An antibody against this DUF2188 domain-containing protein from Streptomyces faced a mixed surface. Isoleucines from a strand and a helix lay beside polar and acidic residues, so a binder had to cover nonpolar carbon without stranding charges away from water.

Target sequence: MRVNKYAVTLDNGDVIRTSGTRNEAHARQIIEQHIKDGTSAQSAGRPSADSTDERCAGRTIDSIQLVERGRWG

Starting antibody Fv: VH: EVQLVQSGAEVKKPGSSVKVSCKASGGTFLLYRISWVRQAPGQGLEWMGGIKLIFDTINYAQKFQGRVTITADESTSTAYMELSSLRSEDTAVYYCARLYSSKPDSLSWGQGTLVTVSS VL: NFMLTQPHSVSESPGKTVTISCTRSSGSFDIYGVYWYQQRPGSAPTTVIYRNFFRPSGVPDRFSGSIDSSSNSASLTISGLKTEDEADYYCQSYDRSLGTAVFGGGTKLTVL

Predicted starting complex, target first:
Amino acid sequence: MRVNKYAVTLDNGDVIRTSGTRNEAHARQIIEQHIKDGTSAQSAGRPSADSTDERCAGRTIDSIQLVERGRWG
Amino acid sequence: EVQLVQSGAEVKKPGSSVKVSCKASGGTFLLYRISWVRQAPGQGLEWMGGIKLIFDTINYAQKFQGRVTITADESTSTAYMELSSLRSEDTAVYYCARLYSSKPDSLSWGQGTLVTVSS
Amino acid sequence: NFMLTQPHSVSESPGKTVTISCTRSSGSFDIYGVYWYQQRPGSAPTTVIYRNFFRPSGVPDRFSGSIDSSSNSASLTISGLKTEDEADYYCQSYDRSLGTAVFGGGTKLTVL
């Protein structure tokens, strides 16, 4: 199954580049999970060592754009 | 909770390559950051590199730049580390590990893979 | 790039308290964090402290971590020392800008 790269634009205009997902719905699912995990950690006052957790916490996805059709994965 | 299971021990000749696998179970693999750490006999832990597949973030320790390749396959939840141009000094136990996470209960180490490089 | 420096060995008697130091050559532990790993002979390492002073589930509270910002050092403290605590202990930290990690050289703890 082919995996692709997507640019995920957040509600504040920040753009997160992603890879390893099959389609836009899959990319949305994974990044929504990432946002939820970061939001939960932030609300609990737990530290994060991943700067992308900090960029995504509390955000919503505005759009997802295919950037590169990728390899079979 | 999260388990990392590595491929078996290997015996290699100098100049060849080795590819060690690390299969993850539990959680969402695309969101893991997997590190590769080796330990030569009687020596300390040495970080080789790491990957976070969802962000296509792959980083290598300067010492291994050019000889190590770290990859991952979401469909099998497996990370790989390939070390090329093997020398006797590369004889070590190779670990995969999840060294940090926003979910602290998901920190884990693989069981280790002994790679022996001998002529 | 940075280095983490640990003493080669420490020893102490059962029931006592031992402290293992880890000094970072540049950058702050407050920003990058310190992690501590225990490795018993013949076994894979296990995490005993993450992000300076937090314990994973299952790690006894006699293991504690601390940071001294003035000396840019971290410490792992083991109180009520038990013979099963005899192991190698490694500190580890990150360079967030490069996305790389560094281990200290390790400290052999002997419980006499």

All structures and binding outcomes here were computed, not measured. Antibody residues are marked HC (heavy chain) or LC (light chain) and numbered sequentially along each chain; unmarked residues belong to the target. Each round was compared with the baseline, the best design up to that point.

## Round 1: LC I31R

LC Ile31, in CDR-L1, had no consistent contact with the target. In silico, the swap to arginine raised affinity, and it entered the baseline. The arginine found no lasting partner either, although HC Ser102 now met Asp37. A positive charge may have suited the acidic surface around Glu54, but no direct contact showed this.

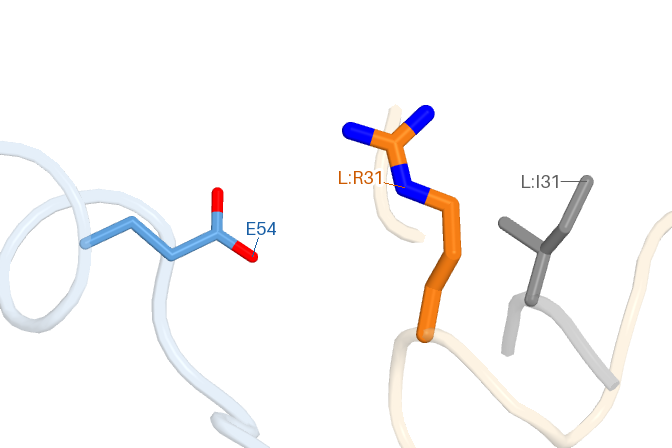
LC I31R is shown with Glu54, the old side chain in gray, the new one in orange and the target in blue. Only one of the repeated predictions is pictured each time, with dashes for its possible hydrogen bonds; the description keeps to bonds found in a majority of the models.

## Round 2: HC F55S

HC Phe55, in CDR-H2, lay against Ile16, Thr18, Ile31, His34 and Thr52. Serine was predicted to make a far looser binder and was dropped. The complex could no longer be modelled reliably, probably because a small hydroxyl group could not replace a ring spanning strand and helix.

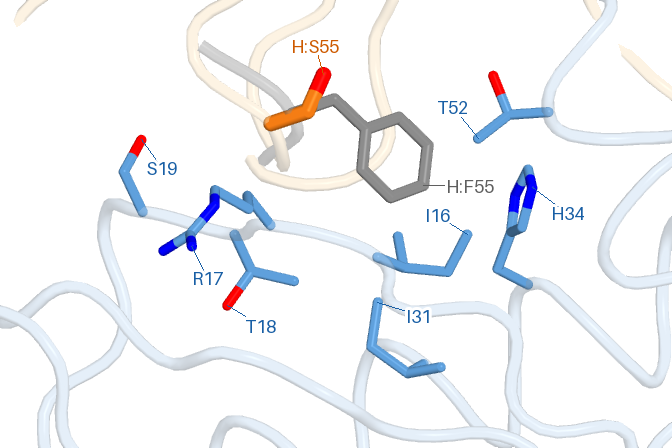
HC F55S is overlaid on the baseline pose among Ile16, Thr18, Ile31, His34 and Thr52.

## Round 3: HC F55N

The same ring, seated against Ile16, Ile31 and their neighbours, was swapped for asparagine. Checked in silico, this looked like a severe downgrade, and phenylalanine stayed. Again no dependable binding mode emerged. Both polar replacements lacked the broad hydrophobic face that this patch seemed to need.

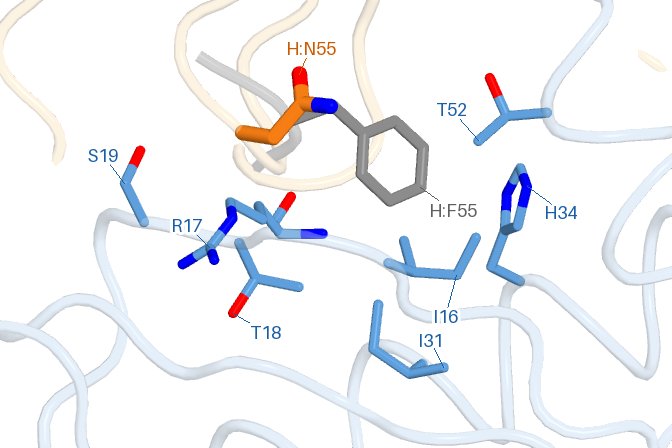
HC F55N is overlaid on the baseline pose near Ile16, Thr18, Ile31 and His34.

## Round 4: HC Y100F

HC Tyr100, in CDR-H3, hydrogen-bonded to Asp53, and phenylalanine removed its hydroxyl. The variant was predicted to bind about as well as the baseline, which was kept. The new ring made no persistent contact, and HC Ser102 left Asp37 while LC Tyr32 reached Ser48. The hydrogen bond was apparently worth little, or its loss was offset.

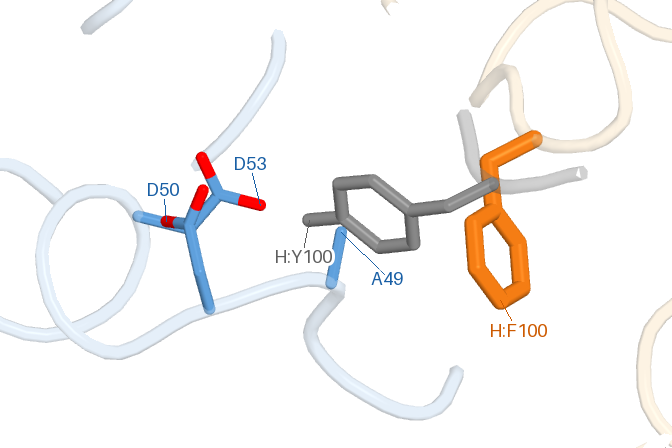
HC Y100F appears with Ala49, Asp50 and Asp53.

## Round 5: HC L31T

HC Leu31, in CDR-H1, rested on the target helix at Ile30, Gln33 and His34. Threonine sharply lowered the computed affinity and was rejected. No convincing docked arrangement remained; the shorter, more polar side chain probably could not cover that helical face.

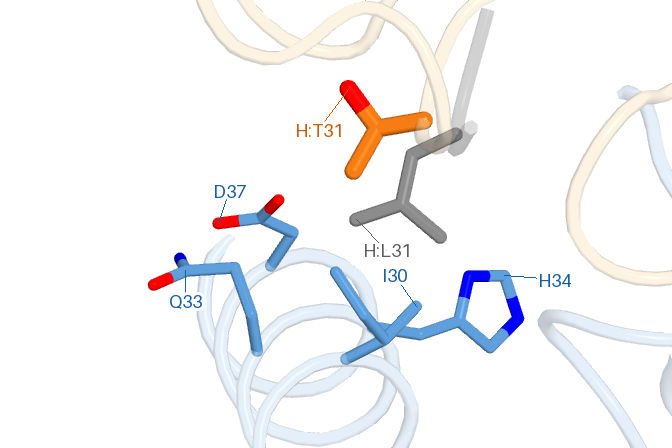
HC L31T is placed on the baseline pose beside Ile30, Gln33, His34 and Asp37.

## Round 6: LC D30N

LC Asp30, in CDR-L1, had no regular partner on the target. Asparagine left predicted binding neither tighter nor looser, so the baseline stood. The amide also stayed unengaged, suggesting that this charge mattered little.

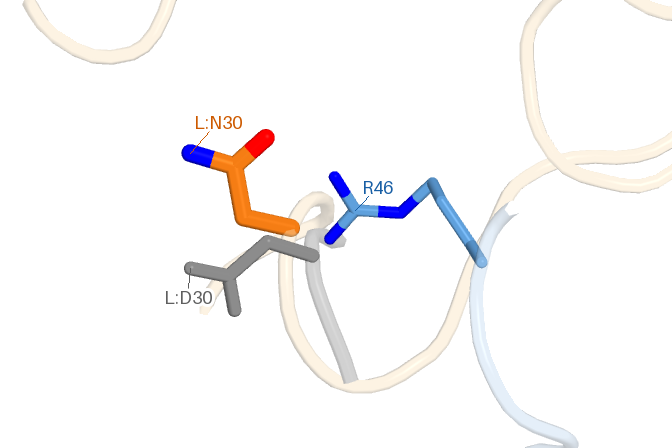
LC D30N is drawn with Arg46.

## Round 7: HC L53I

HC Leu53, in CDR-H2, made a backbone hydrogen bond to Ser19. The swap to isoleucine looked like an upgrade in silico and was carried forward. Yet HC Ile53 only grazed Ser19, and HC Phe55 lost touch with Thr18, so the contacts did not explain the gain. Branching nearer the backbone may have favoured a useful loop shape.

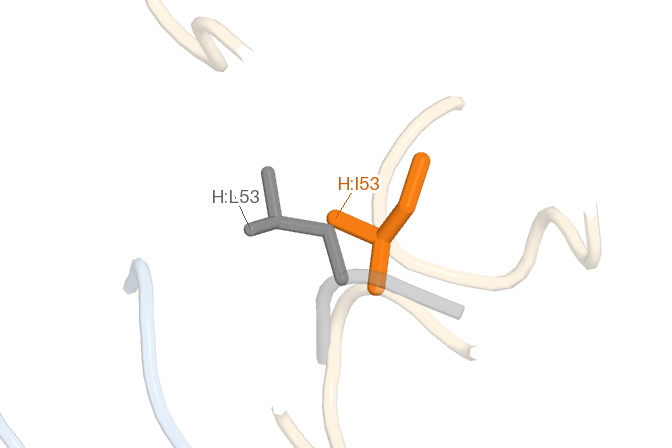
HC L53I is shown with no target residue near enough to draw.

## Round 8: HC I54L

HC Ile54 leaned on Thr18 and Ile30, its backbone hydrogen-bonded to that of Ser19. The leucine variant was a worse predicted binder and was set aside. It kept those interactions and also reached Ile31, leaving no obvious cause. Perhaps isoleucine's beta branch better suited pairing with the target strand.

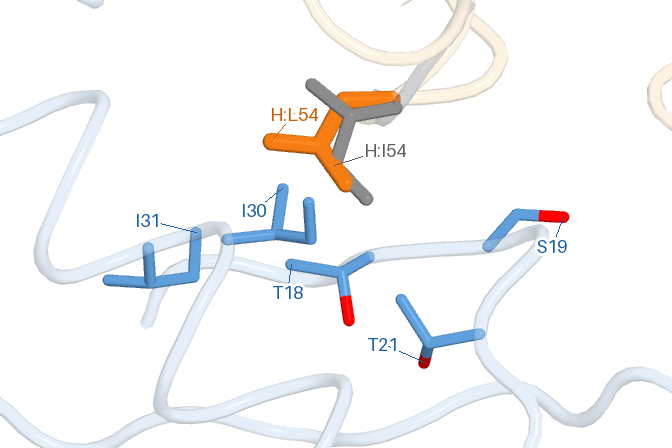
HC I54L appears among Thr18, Ser19, Thr21, Ile30 and Ile31.

## Round 9: HC K52R and HC I54N

Arginine replaced HC Lys52, which formed a salt bridge with Asp50, and asparagine replaced HC Ile54 at Thr18, Ser19 and Ile30. Together they greatly lowered the computed affinity, and neither was kept. The antibody could not be placed with confidence. Putting an amide against Ile30 was a plausible cause, but the bulkier arginine could also have contributed.

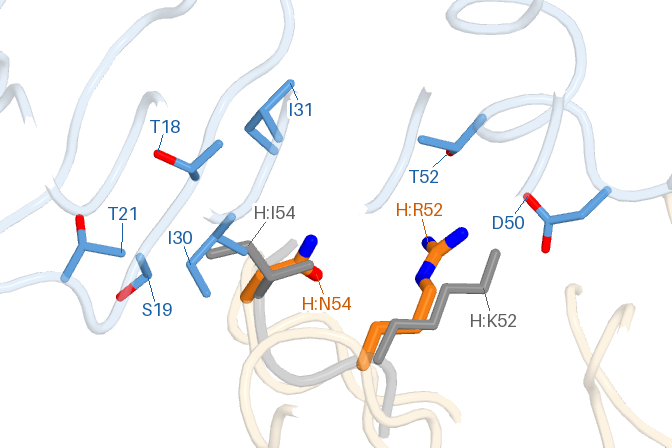
HC K52R and HC I54N are overlaid on the baseline pose with Thr18, Ser19, Ile30 and Asp50.

## Round 10: HC D56Y

HC Asp56 touched Ser19 in the baseline and had paired with Lys5 in the starting design. Tyrosine was predicted to make a much looser binder, so aspartate stayed. The variant gave no trustworthy complex. The ring may have crowded the strand, or the negative charge near Lys5 may have been missed.

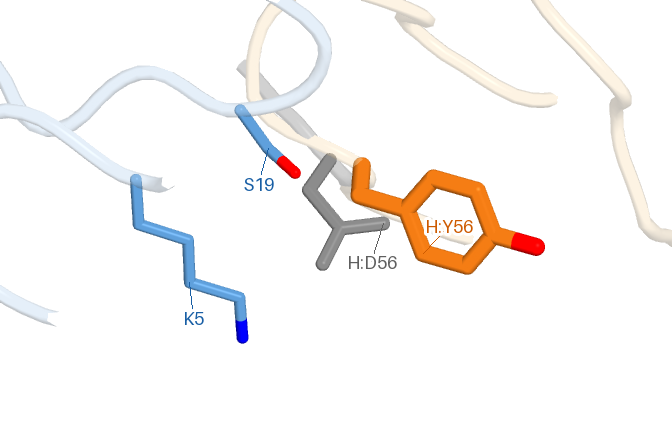
HC D56Y is placed on the baseline pose beside Lys5 and Ser19.

## Round 11: HC Y100S

HC Tyr100 now lay against Ser48 and hydrogen-bonded to both it and Asp53. Checked in silico, serine looked like a wash and was not adopted. It merely brushed Ala49; HC Ser102 lost a backbone hydrogen bond to Arg46, while LC Arg31 gained a salt bridge to Glu54. As with phenylalanine, the surrounding loops seemed able to compensate.

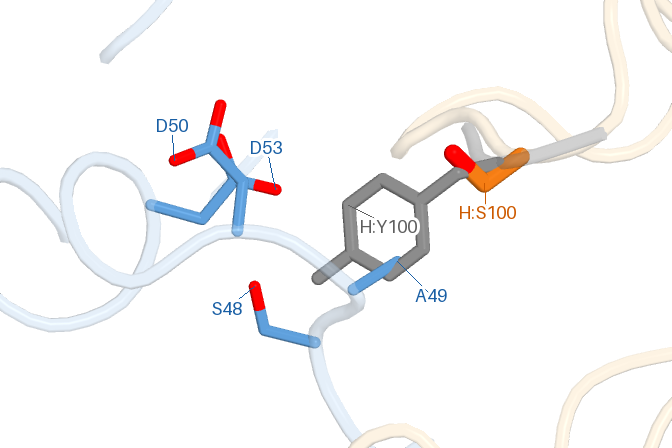
HC Y100S is drawn with Ser48, Ala49, Asp50 and Asp53.

## Round 12: HC L31I

HC Leu31, still against Ile30, Gln33 and His34, was swapped for its isomer. The variant was a far worse predicted binder than the baseline and was discarded. Its placement on the target was uncertain. Isoleucine and threonine both branch at the beta carbon, so leucine's shape probably mattered beyond its hydrophobicity.

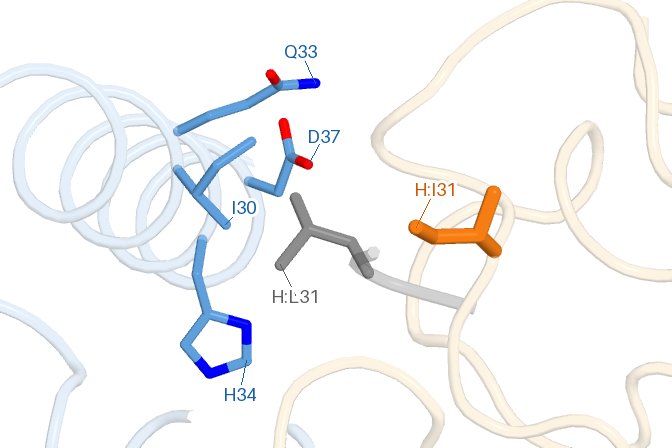
HC L31I is overlaid on the baseline pose at Ile30, Gln33, His34 and Asp37.

## Round 13: HC K103L and LC Y32D

Leucine replaced HC Lys103, which lay against Asp37 from CDR-H3, and aspartate replaced LC Tyr32, a CDR-L1 residue without a stable contact. In silico, the pair raised affinity, and both joined the baseline. HC Leu103 still met Asp37, while LC Asp32 skimmed Ala49. The lysine's original salt bridge to Asp37 was already absent, so its charge may have been dispensable. The contacts did not explain the gain, and neither swap could be credited alone.

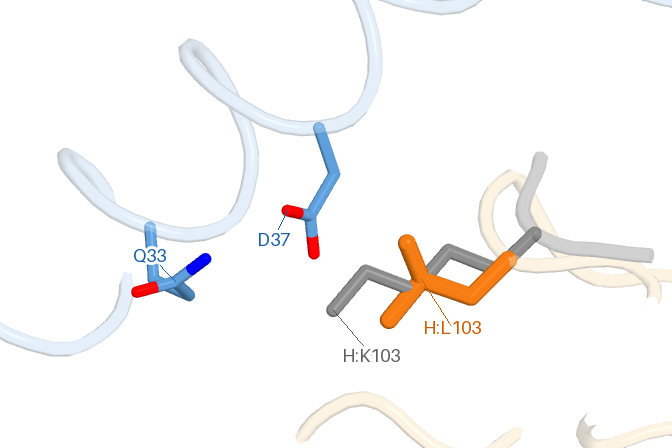
HC K103L appears with Gln33 and Asp37.

## Round 14: HC L31I and HC K52F

Isoleucine replaced HC Leu31 at Ile30, Gln33 and His34, and phenylalanine replaced HC Lys52, the partner of Asp50. The pair made a far looser binder in the prediction and was dropped. HC Ile31 made only glancing contact with the helix, HC Phe52 met His34 in place of the salt bridge, and HC Phe55 regained Thr18. Since HC L31I had fared badly alone, the cost of HC K52F remained unclear.

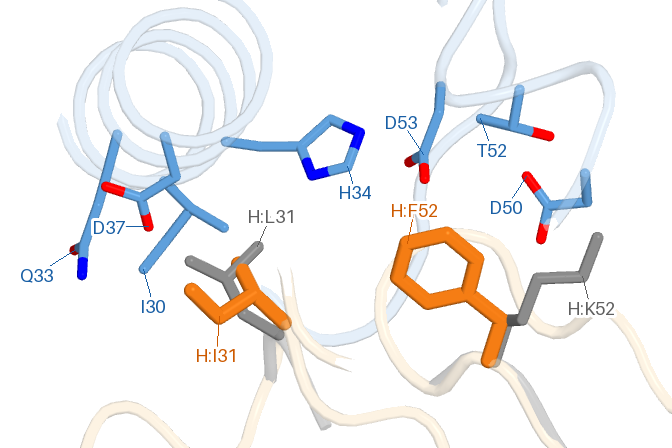
HC L31I and HC K52F are shown with Ile30, Gln33, His34, Asp37 and Asp50.

## Round 15: HC L30K and HC S102L

Lysine replaced HC Leu30, which covered Gly20 and Ile30 from CDR-H1, and leucine replaced HC Ser102, beside Asp37. In silico this looked like a large downgrade, and the baseline held. No reliable bound structure emerged. A charge on a nonpolar patch, added bulk beside an aspartate, or both could have been responsible.

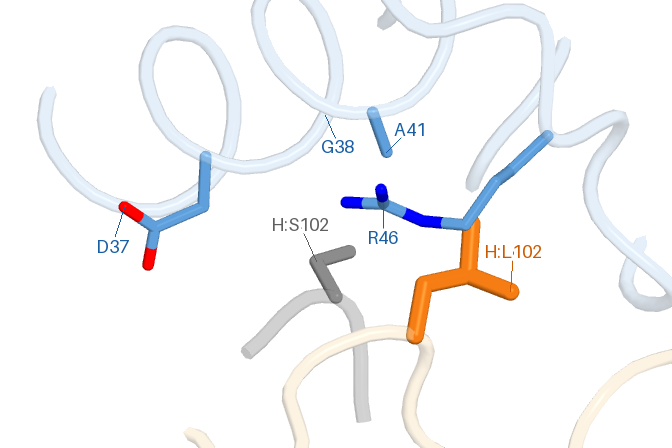
HC S102L is placed on the baseline pose near Asp37, Gly38, Ala41 and Arg46.

## What the target wanted

The best design carried LC I31R, LC Y32D, HC L53I and HC K103L. It was predicted to bind far better than the start, with moderate confidence in its modelled interface.

Final sequence: VH: EVQLVQSGAEVKKPGSSVKVSCKASGGTFLLYRISWVRQAPGQGLEWMGGIKIIFDTINYAQKFQGRVTITADESTSTAYMELSSLRSEDTAVYYCARLYSSLPDSLSWGQGTLVTVSS VL: NFMLTQPHSVSESPGKTVTISCTRSSGSFDRDGVYWYQQRPGSAPTTVIYRNFFRPSGVPDRFSGSIDSSSNSASLTISGLKTEDEADYYCQSYDRSLGTAVFGGGTKLTVL

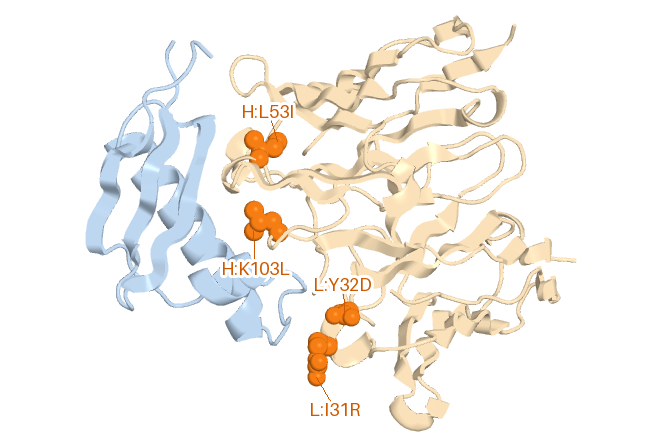
The final complex is shown with the target in pale blue, the antibody in pale orange and the changed side chains as orange spheres.

The predictions favoured a closely fitted hydrophobic core over the target's strand and helix: an aromatic ring at HC Phe55, leucine's shape at HC Leu31, and HC Ile54 with its backbone paired to Ser19. Isoleucine was also preferred next door, at HC position 53. Around this core, HC Arg33, HC Lys52 and LC Arg96 met the acidic stretch of Asp50, Asp53 and Glu54, and HC Leu30 extended the nonpolar cover, although none of these was tested alone.

The predictions argued against small polar residues at HC position 55, beta branching at HC position 31, and exchanging HC Asp56 for a bulky ring. HC Tyr100 and LC Asp30 tolerated the swaps tried, and the predicted gains came from lightly engaged positions while the core side chains were left in place.